Ribosome-binding factor A is a bacterial protein that helps the small ribosomal subunit mature. The version targeted here came from a Gammaproteobacteria bacterium. Its binding site combined arginine-rich helical surfaces with loops bearing hydrophobic side chains.

Target sequence: MAREFHRSDRVGEELQRALSEIIRDKLDDPRFRLVTITEVKLTRDLSHARVFVSTLDDTDHKEVVDALGRATGFMRGELGRRLVIRAVPQLHFEYDETLEQGQRLRSLIDEAVADDRQRADDEAD

Starting nanobody: DVQLVESGGGLVQPGGSLRLSCAASESISRVLMMAWYRQGPGEQRELVAVIYISGSADYADSVKGRFTISRDNAKNMVYLLMSNLRPEDTAVYYCNRVDGDPWGQGTQVTVSS

A model of the two together, with the target as the first chain:
């Protein structure tokens, strides 16, 4: 216990940076123009990476994830050229709904504020 | 294969400080994780500190707040600054990539009153 490291979190952060550069610099696909990697979660043995992405344009989320999935071999090759690492993890792309959920919540808050001049506890503010 | 030469060990009193150095024969600038390990008498080699390519670092609980790992990519050097040393820090210290081969000879640190 005293010698346990949470290396998967740190390696995830490093892979996020490297993969973001690869997507920006090496993938020539218009569906990826506004793609952002929001998080990389690795398994504890570092063999598999869940790569969460979002996009700021109207590209179909499933289409973006499927296209990235077809490019995993190329991206793993690029990772191996950029980083000295014992084994490059397998990449599994998923869409990150958090940004859209945050925008939805802000919209709901704006409507509630406009509709009600005080929230249930405005006197405390 | 990267050759690693550790140095800077020695005999020191409890509470003392040492700075270990690790010279690498090839560039470490792309190495994702460099680390210091140690092996006490009759023990298995254990991870002490990791420094990542970004410069972030992680430490074993037993050395947090007392040890600092750093890297100088331009000089192909990794360092371990050890302070407030305790007898239980007595070990041979090794530098390597995480999960790397081969190992250097290590440098002996002995903390004894």
């Amino acid at each position: 216990m005293a010698r346990e490291f949470h290396r998967s979190d740190r390696v995830g952060e490093e892979l996020q940076r490297a993969l973001s550069e690869i997507i920006r610099d090496k993938l020539d696909d218009p569906r990826f123009r506004l793609v952002t990697i929001t998080e990389v979660k690795l398994t504890r043995d570092l063999s598999h990476a869940r790569v969460f992405v979002s996009t700021l344009d109207d590209t179909d989320h499933k289409e973006v994830v499927d296209a990235l999935g077809r490019a995993t071999g190329f991206m793993r090759g690029e990772l191996g050229r950029r980083l000295v690492i014992r084994a490059v993890p397998q990449l599994h792309f998923e869409y990150d709904e958090t940004l859209e959920q945050g925008q939805r919540l802000r919209s709901l808050i704006d409507e509630a504020v406009a509709d009600d001049r005080q929230r249930a506890d405005d006197e405390a503010d | 294969d990267v050759q690693l030469v550790e140095s800077g060990g020695g005999l020191v009193q409890p509470g003392g400080s040492l700075r270990l150095s690790c010279a690498a024969s090839e560039s470490i600038s792309r190495v994702l994780m460099m680390a210091w390990y140690r092996q006490g008498p009759g023990e298995q080699r254990e991870l002490v500190a990791v420094i990542y390519i970004s410069g972030s670092a992680d430490y074993a609980d037993s050395v947090k707040g007392r040890f600092t790992i750093s890297r100088d990519n331009a000089k192909n050097m990794v360092y371990l600054l050890m302070s407030n040393l305790r007898p239980e820090d007595t070990a041979v210290y090794y530098c390597n990539r995480v999960d790397g081969d081969p190992w250097g000879q290590g440098t002996q640190v002995t903390v004894s009153s």

Numbering is sequential along each chain and follows no antibody scheme. At the start, the nanobody's first binding loop, CDR1, made backbone hydrogen bonds with target Val84, CDR2 lay against target Phe5, Arg10 and Glu14, and CDR3 reached target Arg86. Each step modified the parent, meaning the best design up to that point. All structures and binding outcomes came from computation, not measurement.

## Step 1: Positions 56 and 99

Replacing Ser56 with Ala and Asp99 with His was predicted to destabilize the complex greatly, and the starting design remained the parent. Ser56 had only grazed target Arg10, whereas Asp99 had rested against target Arg86 and made a backbone hydrogen bond to it. The variant could not be placed reliably. Losing a negative charge beside an arginine may have been costly, but neither replacement was tested alone.

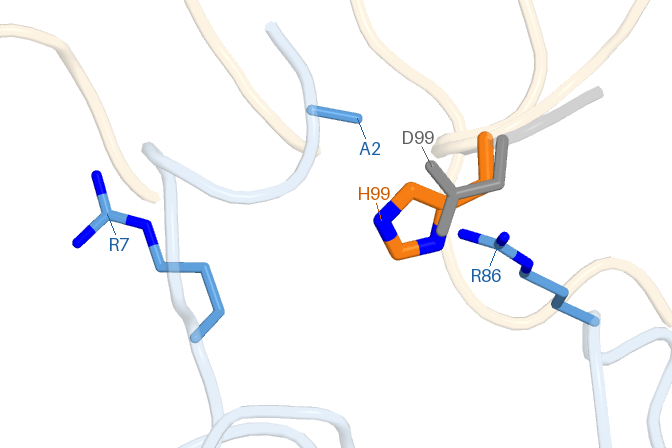
Asp99 to His, with the old side chain in gray, the new one in orange, and target Ala2, Arg7 and Arg86 in blue. Each close-up shows one of several predicted models, with close polar atoms joined by dashes; the text follows the consensus of the predictions, so the two can differ.

## Step 2: Position 100

The Gly100 to Phe variant was predicted to bind far better and became the parent. Glycine at this CDR3 position had scarcely reached target Arg86, but the phenyl ring lay against target Val84, Ile85 and Arg86, probably burying nonpolar surface that had gone unused. Elsewhere, binder Asp61 gained contact and a backbone hydrogen bond with target Glu4, despite their like charges, while binder Ser54 lost its backbone hydrogen bond to target Glu14.

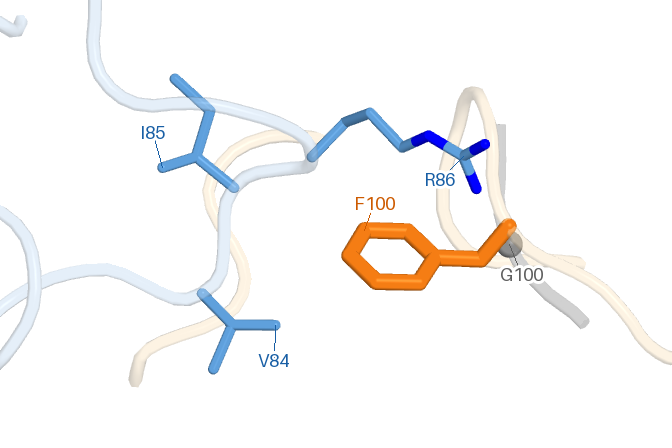
Gly100 to Phe beside target Val84, Ile85 and Arg86.

## Step 3: Position 100

Changing Phe100 to Tyr gave a design predicted to bind worse, so Phe stayed. Tyrosine still met target Ile85 and Arg86 but no longer rested on Val84. Its hydroxyl group may have shifted the ring away from that hydrophobic neighbor.

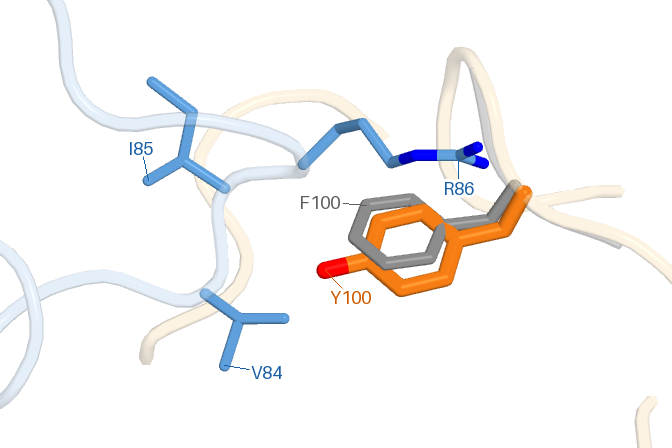
Phe100 to Tyr with target Val84, Ile85 and Arg86.

## Step 4: Position 58

Asp58 to Arg was predicted to destabilize the complex severely and was discarded. This CDR2 aspartate had touched target Phe5 and formed a salt bridge with target Arg10. No dependable binding arrangement emerged for the variant, but reversing the charge probably turned attraction into repulsion.

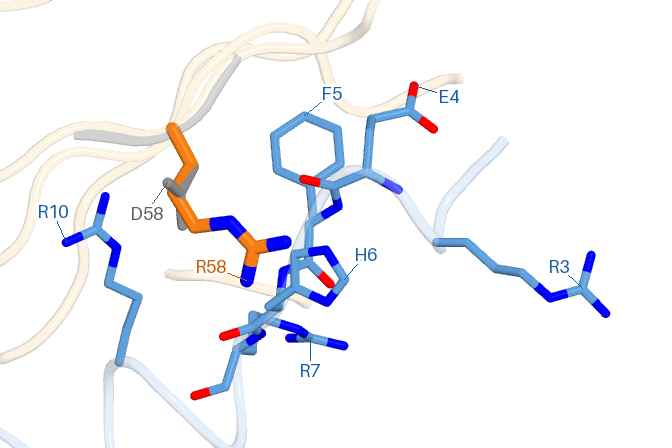
Asp58 to Arg, overlaid on the parent's pose, near target Phe5, His6, Arg7 and Arg10.

## Step 5: Position 30

With Arg30 changed to Trp, the nanobody was predicted to bind far worse, and the parent was kept. In CDR1, Arg30 had hydrogen-bonded to the backbone of target Arg81, leaned on Arg82 and paired its own backbone with that of Val84. The variant's placement was uncertain; a rigid indole may have been unable to follow arginine's long, flexible path.

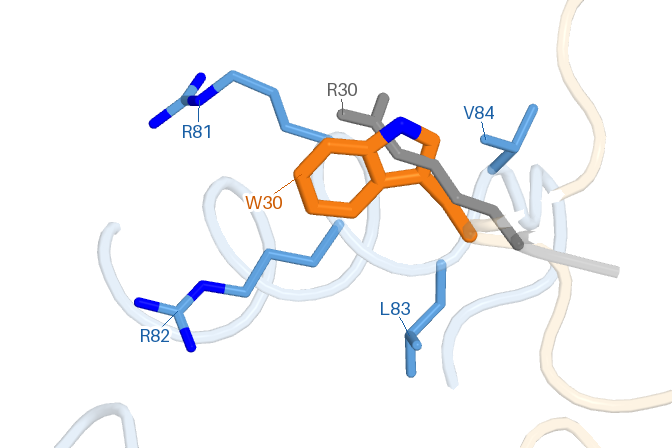
Arg30 to Trp alongside target Arg81, Arg82, Leu83 and Val84.

## Step 6: Position 98

The CDR3 replacement Val98 to Leu was predicted to destabilize the complex and was not retained. Either side chain contacted target Arg7. With leucine, however, binder Tyr52 lost contact with target Glu14 and binder Asp99 stopped resting on target Arg86, although binder Ser54 regained its backbone hydrogen bond to Glu14. The longer side chain may have nudged the whole interface.

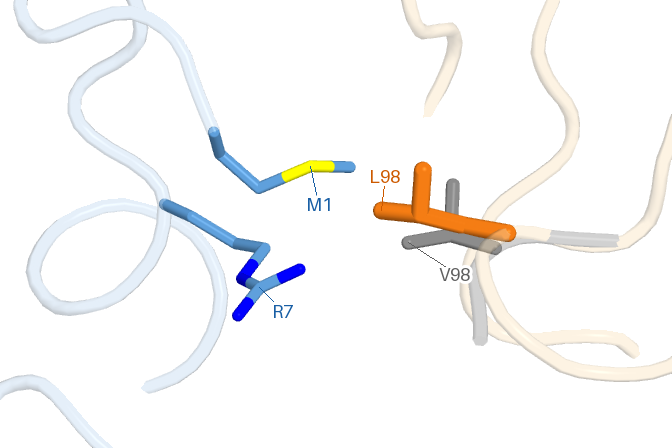
Val98 to Leu near target Met1 and Arg7.

## Step 7: Position 59

Tyr59 to Gly left predicted binding about the same, and the parent stood. This CDR2 tyrosine had only brushed target Glu4 and Phe5, and glycine made no lasting contact. Binder Asp61 also lost its hydrogen bond and packing with target Glu4, suggesting that neither these nor the ring contributed much.

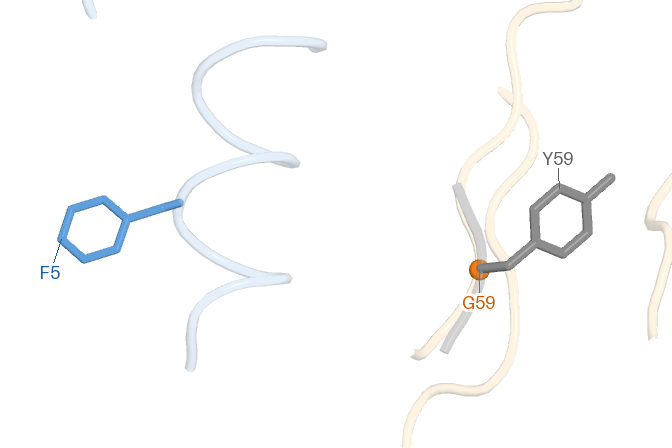
Tyr59 to Gly next to target Phe5.

## Step 8: Positions 32 and 54

Together, Leu32 to Tyr and Ser54 to Arg were predicted to make binding far worse, and the pair was dropped. Leu32 had nestled among target Val11, Glu14 and Ile85, its backbone hydrogen-bonded to that of Val84. Ser54 had made a hydrogen bond to target Glu14. Tyrosine might have crowded leucine's space, but the variant had no trustworthy model, and this step alone could not separate the replacements.

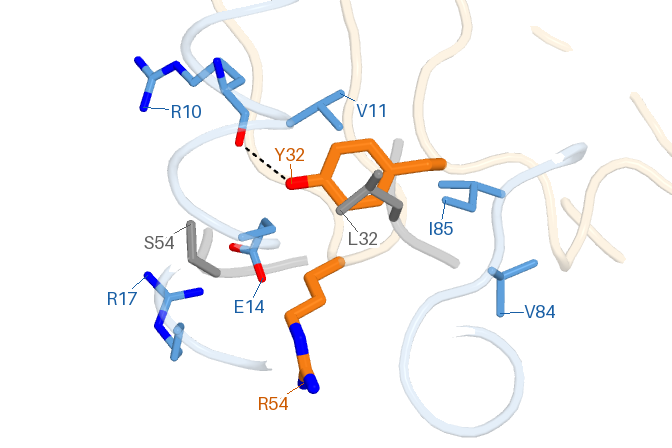
Leu32 to Tyr and Ser54 to Arg among target Val11, Glu14, Arg17, Val84 and Ile85.

## Step 9: Position 30

Arg30 to Ile was predicted to destabilize the complex strongly, so arginine remained. Isoleucine preserved the backbone pairing with target Val84 and lay against Arg82 and Val84, but its hydrocarbon side chain could not hydrogen-bond to the backbone of target Arg81. That loss was a plausible cause. Binder Asp61 also parted from target Glu4, though a similar change had been tolerated in step 7.

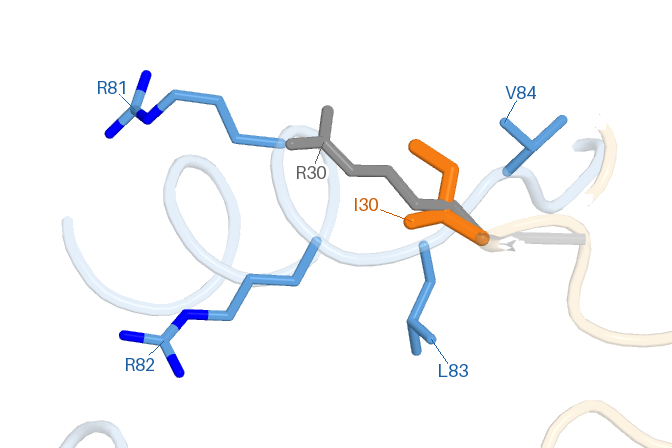
Arg30 to Ile beside target Arg81, Arg82, Leu83 and Val84.

## Step 10: Position 54

On its own, Ser54 to Arg was predicted to stabilize the complex, and it was carried forward. Serine's hydrogen bond to target Glu14 gave way to a salt bridge, and the longer side chain lay along target Glu14 and Arg17. These gains apparently outweighed the like charge of Arg17 and the contacts lost between binder Tyr52 and target Glu14 and between binder Val98 and target Arg7. The result pointed to Leu32 to Tyr as the likely problem in step 8.

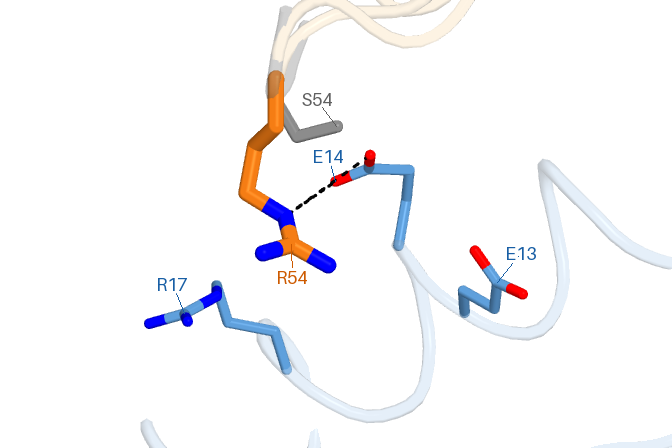
Ser54 to Arg with target Glu13, Glu14 and Arg17.

## Step 11: Position 30

Repeated in the new parent, Arg30 to Trp was again predicted to bind far worse and was rejected. Arginine had still been hydrogen-bonded to the backbone of target Arg81 while lying against Arg82 and Val84. The tryptophan variant found no convincing placement, consistent with a continuing need for that polar contact.

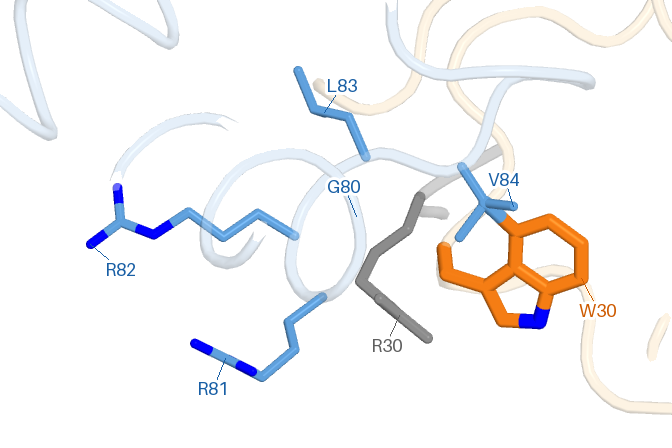
Arg30 to Trp along the target segment from Gly80 to Val84.

## Step 12: Position 32

A large destabilization was predicted for Leu32 to Ala, leaving the parent unchanged. The variant could not be positioned with confidence, but a methyl group was probably too short to span target Val11, Glu14 and Ile85 as leucine had. Hydrophobic character alone seemed insufficient without the size to match.

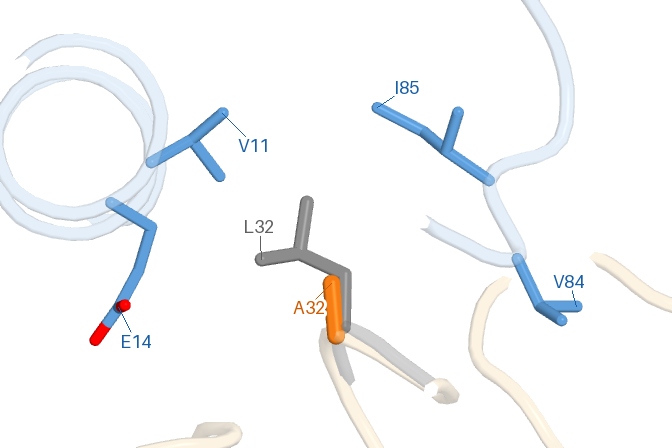
Leu32 to Ala, superimposed on the parent's pose, with target Val11, Glu14, Val84 and Ile85.

## Step 13: Position 59

The Tyr59 to Phe variant was predicted to bind about as well as the parent and was not adopted. Tyrosine had skimmed target Glu4 and Phe5, and phenylalanine skimmed only Phe5. Binder Met33 lost contact with target Arg7 at no evident cost. Like the ring, the hydroxyl at position 59 appeared dispensable.

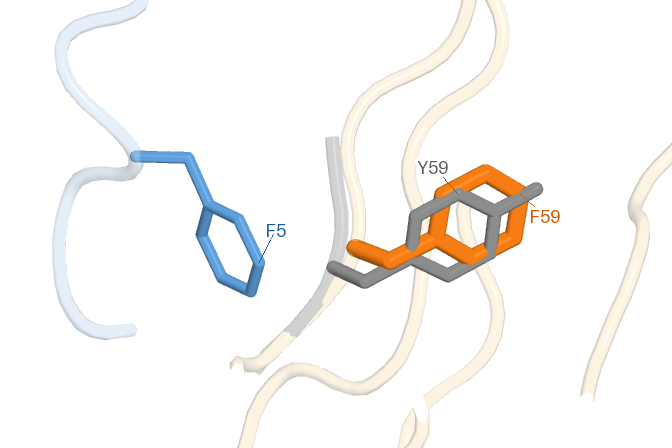
Tyr59 to Phe near target Phe5.

## Step 14: Positions 52 and 59

Combining Tyr52 to Trp with Tyr59 to Arg produced a design predicted to bind far worse, and neither was kept. Trp52 maintained contact with target Arg10 and added Val11, while Arg59 found no stable partner. Binder Ser56 gained a hydrogen bond to target Arg10, but binder Ala57 lost its backbone hydrogen bond to that arginine and Asp58 no longer packed against it. Binder Ala60 also left target Phe5. CDR2 seemed to have settled differently, whether from added bulk, added charge or both.

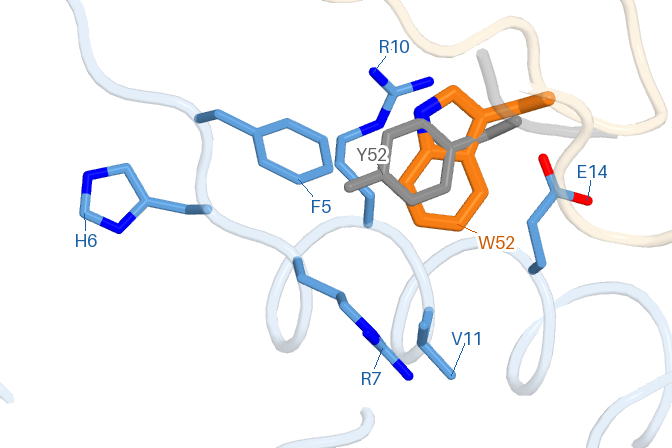
Tyr52 to Trp amid target Phe5, Arg10, Val11 and Glu14.

## Step 15: Positions 33 and 58

Met33 to Glu and Asp58 to Glu together were predicted to stabilize the complex, and both entered the parent. Met33 had lain against target Arg7 and Val11; glutamate kept the Val11 contact and formed a salt bridge with Arg7. Glu58 preserved aspartate's contact with target Phe5 and salt bridge with Arg10 and, being longer, also hydrogen-bonded to the backbone of His6. Binder Tyr52 regained contact with target Glu14, while binder Ala57 lost its backbone hydrogen bond to target Arg10. Both acids appeared suited to this basic patch, but their separate contributions were unknown.

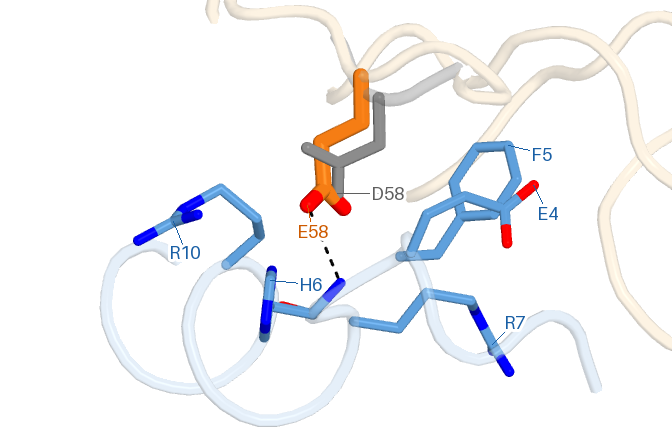
Asp58 to Glu beside target Phe5, His6, Arg7 and Arg10.

## Step 16: Position 32

The Leu32 to Arg variant was predicted to bind far worse, and leucine was retained. No reliable complex was obtained. In leucine's place, arginine would presumably have pushed a long, charged side chain between hydrophobic target Val11 and Ile85, a cost that nearby Glu14 apparently could not repay.

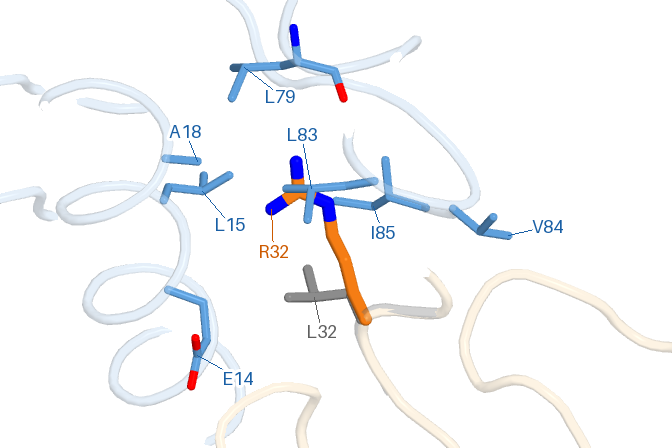
Leu32 to Arg, laid onto the parent's pose, with target Glu14, Leu15, Leu83, Val84 and Ile85.

## The resulting design

The best design carried Gly100 to Phe, Ser54 to Arg, Met33 to Glu and Asp58 to Glu. It was predicted to bind far better than the starting nanobody, and its interface was modelled with confidence.

Final sequence: DVQLVESGGGLVQPGGSLRLSCAASESISRVLEMAWYRQGPGEQRELVAVIYIRGSAEYADSVKGRFTISRDNAKNMVYLLMSNLRPEDTAVYYCNRVDFDPWGQGTQVTVSS

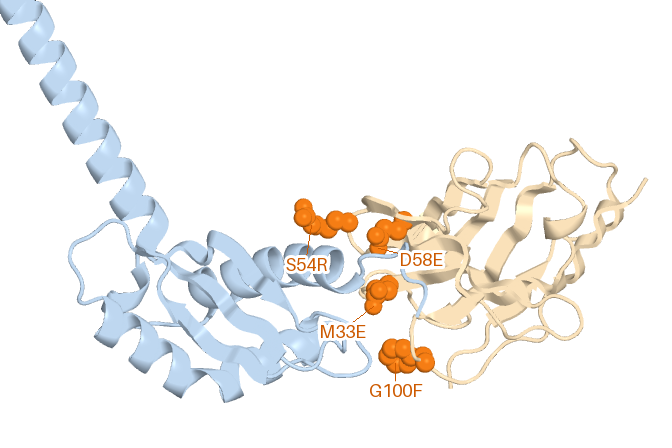
The whole final complex, with the target in pale blue, the binder in pale orange and the side chains that differ from the start as orange spheres.

The predictions favored a binder that held the target loop around Val84 through backbone pairing and closely fitted side chains. On the binder, that meant a medium-sized hydrophobic leucine at 32, a nonpolar phenyl ring at 100, and an arginine at 30 able to hydrogen-bond to the target backbone. Around this core they favored complementary charges: binder Arg54 facing target Glu14, binder Glu33 and Asp99 facing target Arg7, and binder Glu58 facing target Arg10. Binder Leu47, Val50 and Ala60 covered target Phe5 but were never varied, while position 59 tolerated both Gly and Phe.

The predictions argued against shrinking, enlarging or charging Leu32, putting hydrophobic residues at 30, reversing the charge at 58, lengthening Val98 or adding a hydroxyl to Phe100. His99 with Ala56, and Trp52 with Arg59, were also disfavored, though they were judged only as pairs.